A binder at this site on a bacterial nucleotidyltransferase family protein faces a mixed chemical problem: clustered arginines lie close to acidic side chains and hydrophobic patches, and any charge it covers gives up some contact with water. The binder here is a nanobody. All structures and binding outcomes below are computed, not measured.

Target: MFDQMTYIKEAPWEEGLKEFIKKAKKQNIDWWLTGSCALSARGITVNPHDIDIMLNSKDENKIIEIFGDSMIEPLCNSEDWVVKKFAVLFLKTRIDLAFDPLDSLDKPEPSDCGPYAQNHLEEITWNREKIKVPPIELQLNINKRRGRTTRVRLIKEYMEQQNKTNP

Starting nanobody: QVQLVESGGALVQPGGSLRLSCAASGFTVSTLAMRWYRQAPGKEREWVAGIESISGITSYEDSVEGRFTISRDDARNTVYLQMNSLKPEDTAVYYCAALKELSEIRIRFYWGQGTQVTVSS

Folding the sequences together gives this model.
């Protein structure tokens, strides 16, 4: 099946994340990956359409400098959001950038994008890069609360496999 | 246009009960996560209770668990907060909120105007 060999293409989120990492490395930006892409980066096949990146507003000028040409929604704020500021890039796919997650993201319990996750990040290796992601338990819990039953099953299967390989 | 209108706030004696209502329009209450918050004089607005959209899981702040019950009535498009065994420290303006998730990290609050609950003898 030569056609399958010649058509092994990266998903747009993989291309976009690689480009984001490449550009962000040179500026010492504090960032972490969350949402479905963080699951996929661990090897859980959830087929993300977008990339979700958490940041600190101390780096907002660096983000504008590095990614300004890629912004399709400029940096803005609103008191009605659960983060202080928000922007959107397009790098092979849509990348949502959220700055300074607020405590409301951790109610009723810690989420995968809130301040608790930010203070308990785990480091994984993806495409030979070290990236920070939320604890897998937080992603399990938030997906249960949102009723994403297929994703919950896949996360549980991943967690069971990890327990078998880490006695 | 998302709109939330709270009602049912009143003056009650300690140990009494009260049911707050949050009538929603512009969306179906089962499609968004719904929350009750409260704000006492001189304090920050604090989360009280929540009900999740799809899963229906309910949750409560520790000081109200066992006394307060959040529920929803899809036919009336309304969320309720049943408050039992009321204490003076429950005195606050109670706010209904809806959380609209545009993405996994792009979440917006919609707030009602609030309803006053006063617990005093």
């Amino acid at each position: 099946m030569f056609d399958q060999m010649t058509y092994i293409k990266e998903a747009p989120w993989e291309e976009g994340l690689k480009e984001f990492i490449k550009k962000a490395k040179k500026q010492n930006i504090d960032w972490w990956l969350t949402g479905s892409c963080a699951l996929s980066a661990r090897g859980i096949t959830v087929n993300p359409h977008d990339i979700d990146i958490m940041l600190n507003s101390k780096d907002e000028n660096k983000i504008i400098e590095i990614f300004g040409d890629s912004m399709i929604e400029p940096l803005c704020n609103s008191e009605d959001w659960v983060v202080k500021k928000f922007a959107v890039l397009f790098l092979k796919t849509r990348i949502d950038l959220a700055f300074d997650p607020l405590d409301s993201l951790d109610k009723p319990e810690p989420s995968d994008c809130g301040p608790y996750a930010q203070n308990h990040l785990e480091e994984i290796t993806w495409n030979r890069e070290k990236i920070k992601v939320p604890p897998i338990e937080l992603q399990l819990n938030i997906n249960k609360r949102r009723g994403r039953t297929t994703r919950v099953r896949l996360i549980k299967e991943y967690m069971e496999q990890q327990n078998k390989t880490n006695p | 246009q998302v709109q939330l209108v709270e009602s049912g706030g009143a003056l009650v004696q300690p140990g009494g009960s009260l049911r707050l209502s949050c009538a929603a329009s512009g969306f179906t209450v089962s499609t968004l996560a719904m929350r009750w918050y409260r704000q006492a004089p001189g304090k920050e607005r604090e989360w009280v209770a929540g009900i999740e959209s799809i899963s229906g899981i309910t949750s409560y702040e520790d000081s109200v668990e066992g006394r307060f019950t959040i529920s929803r009535d899809d036919a009336r498009n309304t969320v309720y907060l049943q408050m039992n065994s009321l204490k003076p420290e429950d005195t606050a303006v109670y706010y209904c909120a809806a959380l609209k998730e545009l993405s996994e990290i792009r979440i917006r609050f919609y707030w009602g105007q609030g309803t006053q609950v006063t617990v005093s003898s």

Numbering runs sequentially along each chain and follows no antibody scheme. Each candidate is built from the best design so far, called the reference, and compared with it. Substitutions are always in the binder.

## Candidate 1: position 103

In CDR3, S103 hydrogen-bonds to target D96. What does S to G at position 103 do?

Result: The candidate is predicted to bind better and becomes the reference. G103 has no steady contact, but neighbouring E104 gains a salt bridge to target R146 and contact with D52, losing a hydrogen bond to S36. Glycine's flexibility may let the loop settle more favorably.

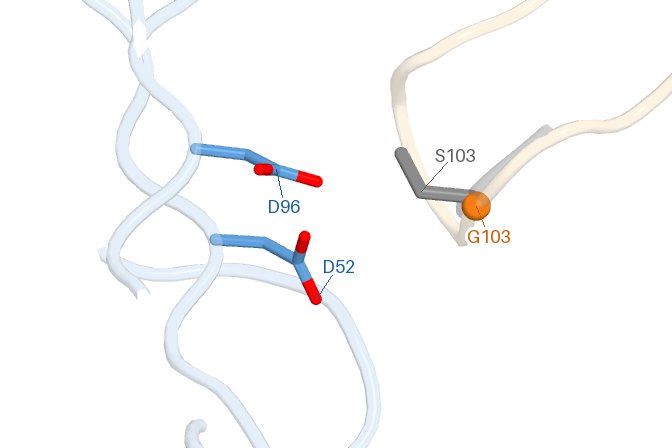
S to G at position 103, with the old side chain gray, the new residue orange, and target D52 and D96 blue. Only one of the repeated predictions is pictured each time, with dashes for its possible hydrogen bonds; the text goes by what most predictions agree on, which may be fewer bonds.

## Candidate 2: position 109

F109 in CDR3 lies against target V82 and S104 and shares a backbone hydrogen bond with D80. How does F to M at position 109 fare?

Result: Predicted binding is better, and M109 is carried forward. In this model it retains only the contact with target V82. A flexible chain may fit more easily than a ring, though the contacts do not explain the gain.

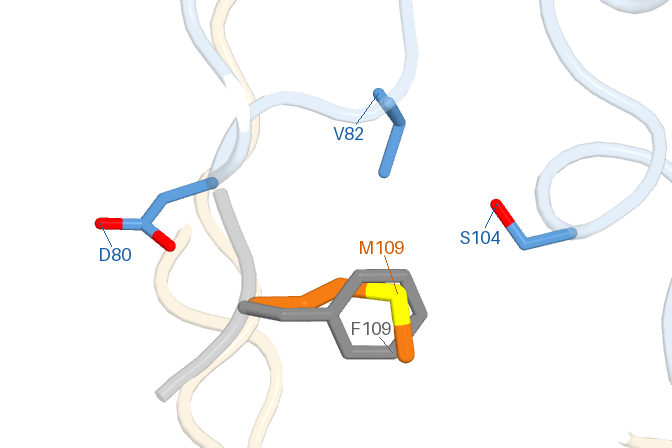
F to M at position 109, beside target D80, V82 and S104.

## Candidate 3: positions 32 and 58

Neither L32 in CDR1 nor T58 in CDR2 touches the target steadily. What follows from L to Y at position 32 with T to K at position 58?

Result: The pair is predicted to bind better, and both substitutions join the reference. Neither new residue makes steady contact. Binder M109 gains contact with target S104, while binder E104 loses its hydrogen bond to the backbone of target S36. The cause is unclear, and neither substitution can be credited alone.

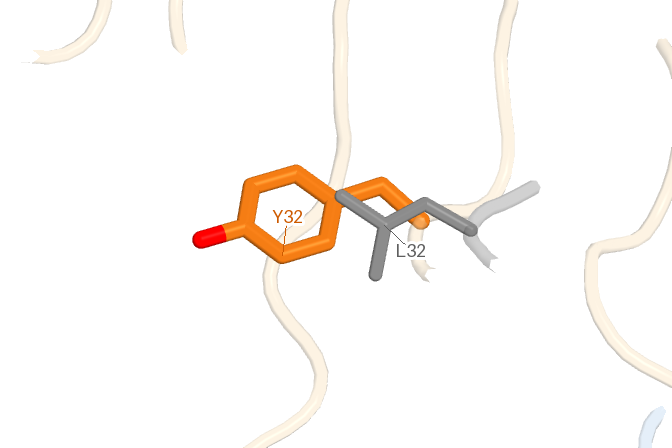
L to Y at position 32, with no target residue near enough to draw.

## Candidate 4: position 35

R35 in CDR1 only grazes target K107 and P108. Does R to K at position 35 matter?

Result: This candidate is predicted to bind worse. K35 hydrogen-bonds to the backbone of target K107, but CDR3 loses its E104 salt bridge to target R146 and interactions with target V82 and W81. Arginine may support that loop indirectly.

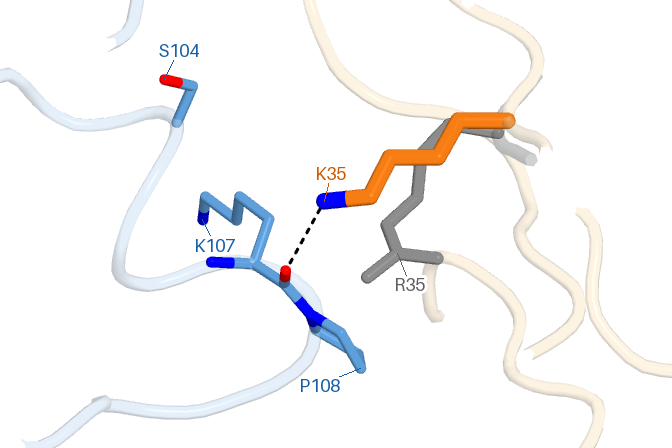
R to K at position 35, near target S104, K107 and P108.

## Candidate 5: positions 52 and 106

E52 in CDR2 forms a salt bridge with target R145. R106 in CDR3 forms one with target E73, resting against F86 near the like-charged R94. What about E to D at position 52 with R to L at position 106?

Result: Predicted binding is far worse. Binder D52 keeps its salt bridge, whereas L106 only brushes target V82 and L105. Binder E104 and I105 also lose contacts. Losing the charge pair with target E73 is a plausible cause, but the two substitutions are not separated.

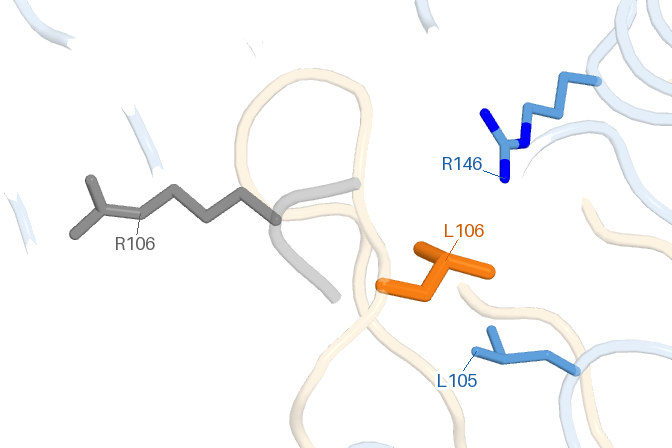
R to L at position 106, with the old binder overlaid on the new pose, near target L105 and R146.

## Candidate 6: position 104

E104 in CDR3 forms salt bridges with target R146, R148 and R151, touches G35 and D52, and lies near the acidic D112. What is the effect of E to D at position 104?

Result: The candidate is predicted to bind about as well, and the reference stays. D104 keeps these salt bridges and hydrogen-bonds to target R146 and the S36 backbone. Charge appears to matter more than reach.

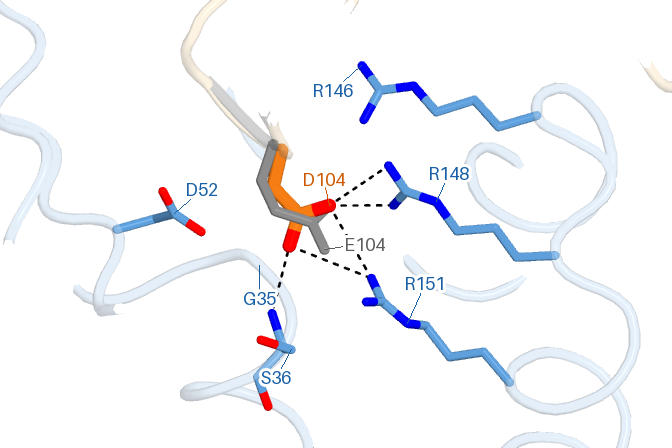
E to D at position 104, among target S36, R146, R148 and R151.

## Candidate 7: positions 104 and 108

Binder E104 pairs with the target's arginine cluster, and R108 in CDR3 leans on target W81. How do E to L at position 104 and R to Y at position 108 fare together?

Result: The combination is predicted to bind far worse. L104 touches target T34, G35 and D52 but cannot form salt bridges, and Y108 has no steady contact. The lost charge pairing is a likely cause, although position 108 may contribute.

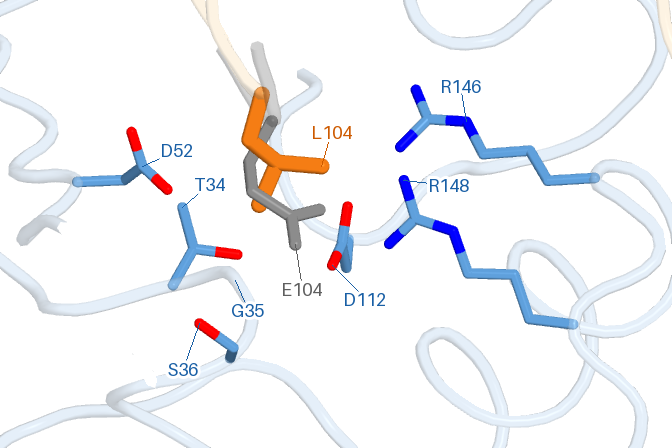
E to L at position 104, among target T34, G35, D52, R146 and R148.

## Candidate 8: position 35

Binder R35 makes only marginal contact with target K107 and P108. What happens with R to Y at position 35?

Result: Binding is predicted to be worse. Y35 meets target P108 and hydrogen-bonds to R145, but binder S59 loses its own bond to that arginine, and binder E104 loses its bridge to target R146. The new contacts may come at the expense of existing ones.

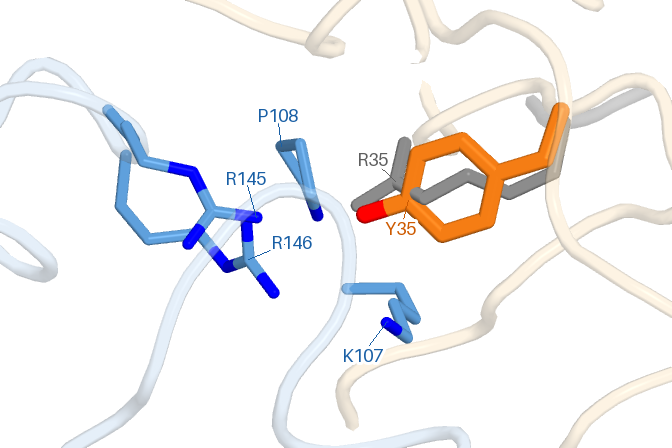
R to Y at position 35, near target K107, P108, R145 and R146.

## Candidate 9: position 54

I54 in CDR2 sits against target G147. How does I to W at position 54 compare?

Result: The tryptophan variant is predicted to bind worse. W54 still touches target G147, but binder S55 and I57 lose their hold on target R145. The bulky ring probably displaces its neighbours.

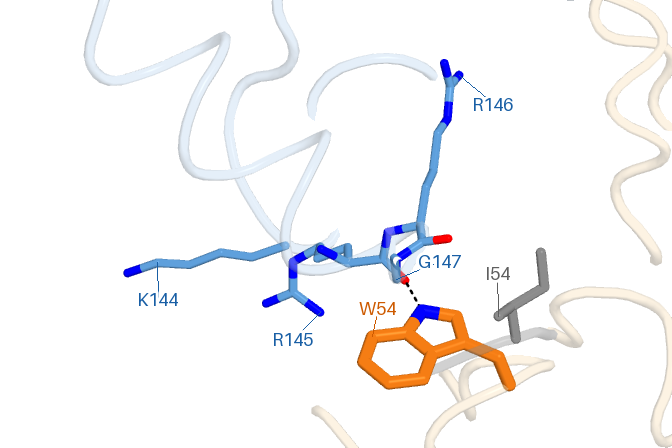
I to W at position 54, beside target K144, R145, R146 and G147.

## Candidate 10: position 55

S55 in CDR2 rests on target R145 and hydrogen-bonds to its backbone. What does S to E at position 55 bring?

Result: It is predicted to bind worse. E55 finds no steady partner, and binder I57 and S59 also let go of target R145. Glutamate is longer and lacks serine's hydroxyl, so it likely fits poorly despite the nearby positive charge.

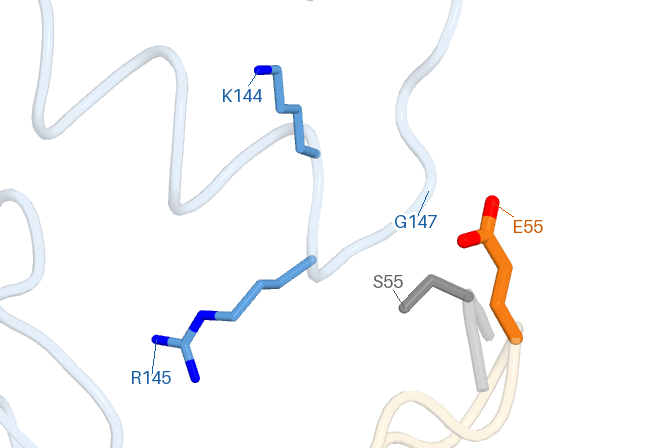
S to E at position 55, near target K144, R145 and G147.

## Candidate 11: position 35

The long side chain of binder R35 just reaches target K107 and P108. What comes of R to V at position 35?

Result: Far worse binding is predicted. V35 makes no steady contact, and the salt bridge from binder E104 to target R146 disappears, as it does with lysine and tyrosine. This shared loss suggests that R35 helps organize the interface, though it does not explain valine's larger penalty.

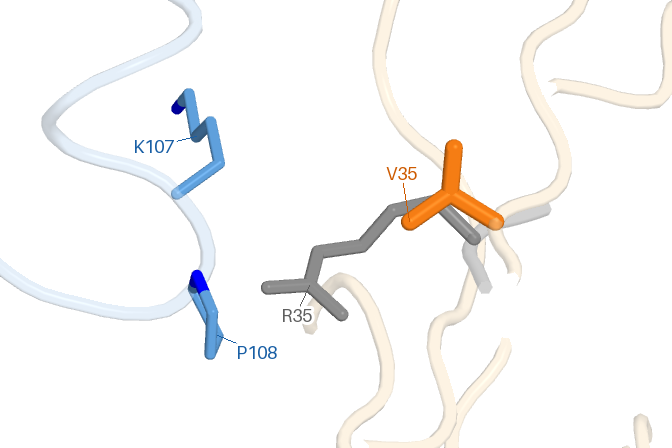
R to V at position 35, near target K107 and P108.

## Candidate 12: position 107

I107 in CDR3 nestles against target V82, and their backbones share a hydrogen bond. What changes with I to M at position 107?

Result: Predicted binding is about the same, so I107 stays. M107 keeps both interactions and reaches target L105, while binder M109 loses its packing. The gain and loss may cancel.

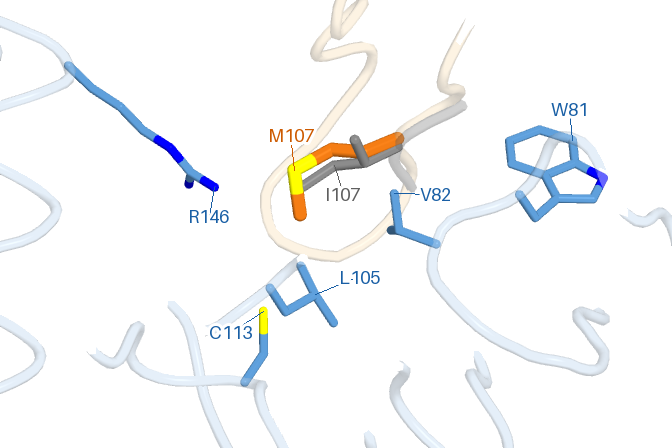
I to M at position 107, beside target W81, V82 and L105.

## Candidate 13: position 55

Binder S55 hydrogen-bonds to the backbone of target R145. How does S to Y at position 55 fare?

Result: This candidate is predicted to bind worse. Y55 merely skims target T149, and binder I57 and S59 lose contact with target R145. As with glutamate, a larger side chain seems to disturb the close approach of CDR2.

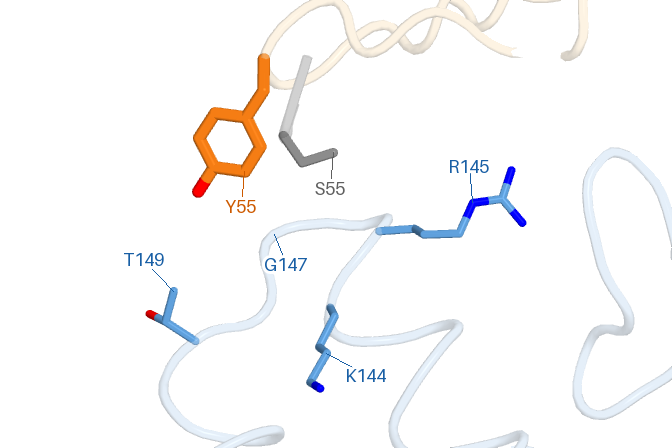
S to Y at position 55, near target R145, G147 and T149.

## Candidate 14: position 109

In the reference, binder M109 touches target V82 and S104 and bonds backbone to backbone with D80. What does M to Q at position 109 do?

Result: There is little change in predicted binding, and M109 is retained. Q109 keeps only the backbone bond, which suggests that side-chain packing here contributes little.

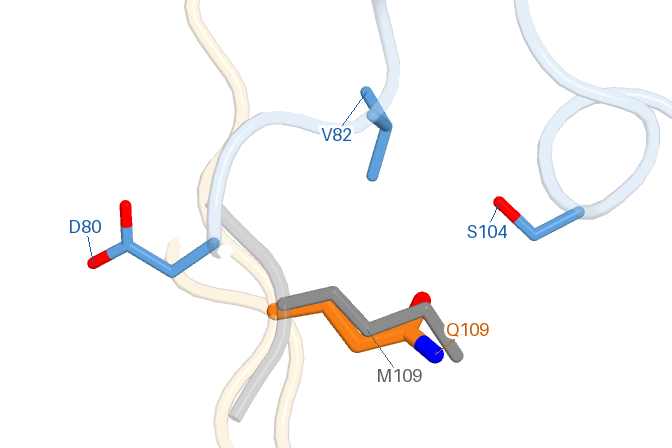
M to Q at position 109, beside target D80, V82 and S104.

## Candidate 15: position 107

Binder I107 meets target V82 through packing and a backbone hydrogen bond. What follows from I to Y at position 107?

Result: The candidate is predicted to bind far worse. Y107 touches target V82, L105 and R146, but the backbone bond is gone and the nanobody shifts, separating binder E52 from target R145. The rigid ring probably cannot fit where isoleucine and methionine can.

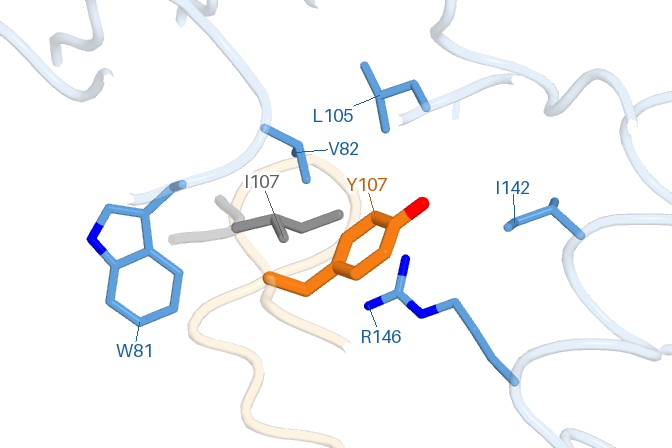
I to Y at position 107, among target V82, L105 and R146.

## Candidate 16: position 106

Binder R106 pairs with target E73 and lies against F86. How does R to K at position 106 compare?

Result: The two are predicted to bind about equally, and the reference stands. K106 preserves both interactions and adds contact with target W81. Either long, positive side chain appears to serve.

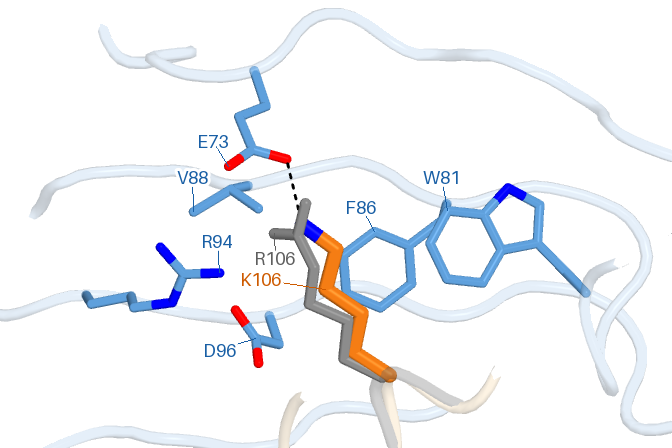
R to K at position 106, among target E73, W81, F86 and R94.

## What the predictions favor

The best design is candidate 3, predicted to bind far better than the start, with a confidently modelled interface. It carries Y32, K58, G103 and M109.

Final nanobody: QVQLVESGGALVQPGGSLRLSCAASGFTVSTYAMRWYRQAPGKEREWVAGIESISGIKSYEDSVEGRFTISRDDARNTVYLQMNSLKPEDTAVYYCAALKELGEIRIRMYWGQGTQVTVSS

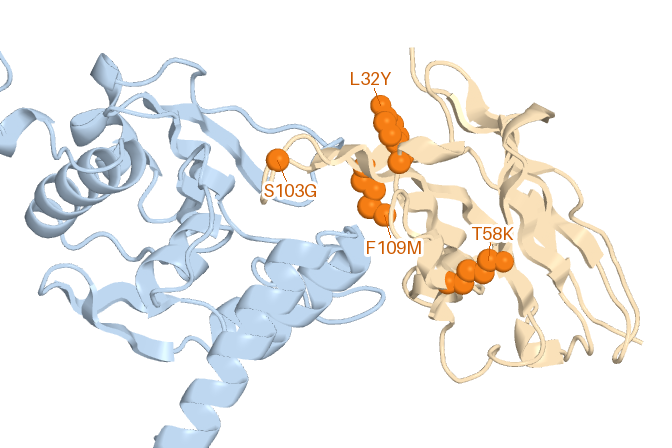
The final complex, with the target pale blue, the binder pale orange, and side chains that differ from the start as orange spheres.

In CDR3, the predictions favor an acid at 104 facing target R146, R148 and R151, and arginine or lysine at 106 facing target E73. They favor glycine over serine at 103, isoleucine or methionine at 107 against target V82, and methionine or glutamine at 109. Binder E101, I105 and R108 and framework W47 also line the interface, but none is varied alone.

In CDR2, E52, S55, I57 and S59 gather around target R145, and the predictions favor a small serine at 55 and isoleucine over tryptophan at 54. In CDR1, they favor arginine at 35 despite its slight direct contact, and Y32 is supported only together with K58.

They argue against replacing binder R35, against large rings at 54, 55 or 107, and against glutamate at 55. Removing the charge at 104 or 106 also looks costly, although that evidence comes only from paired substitutions.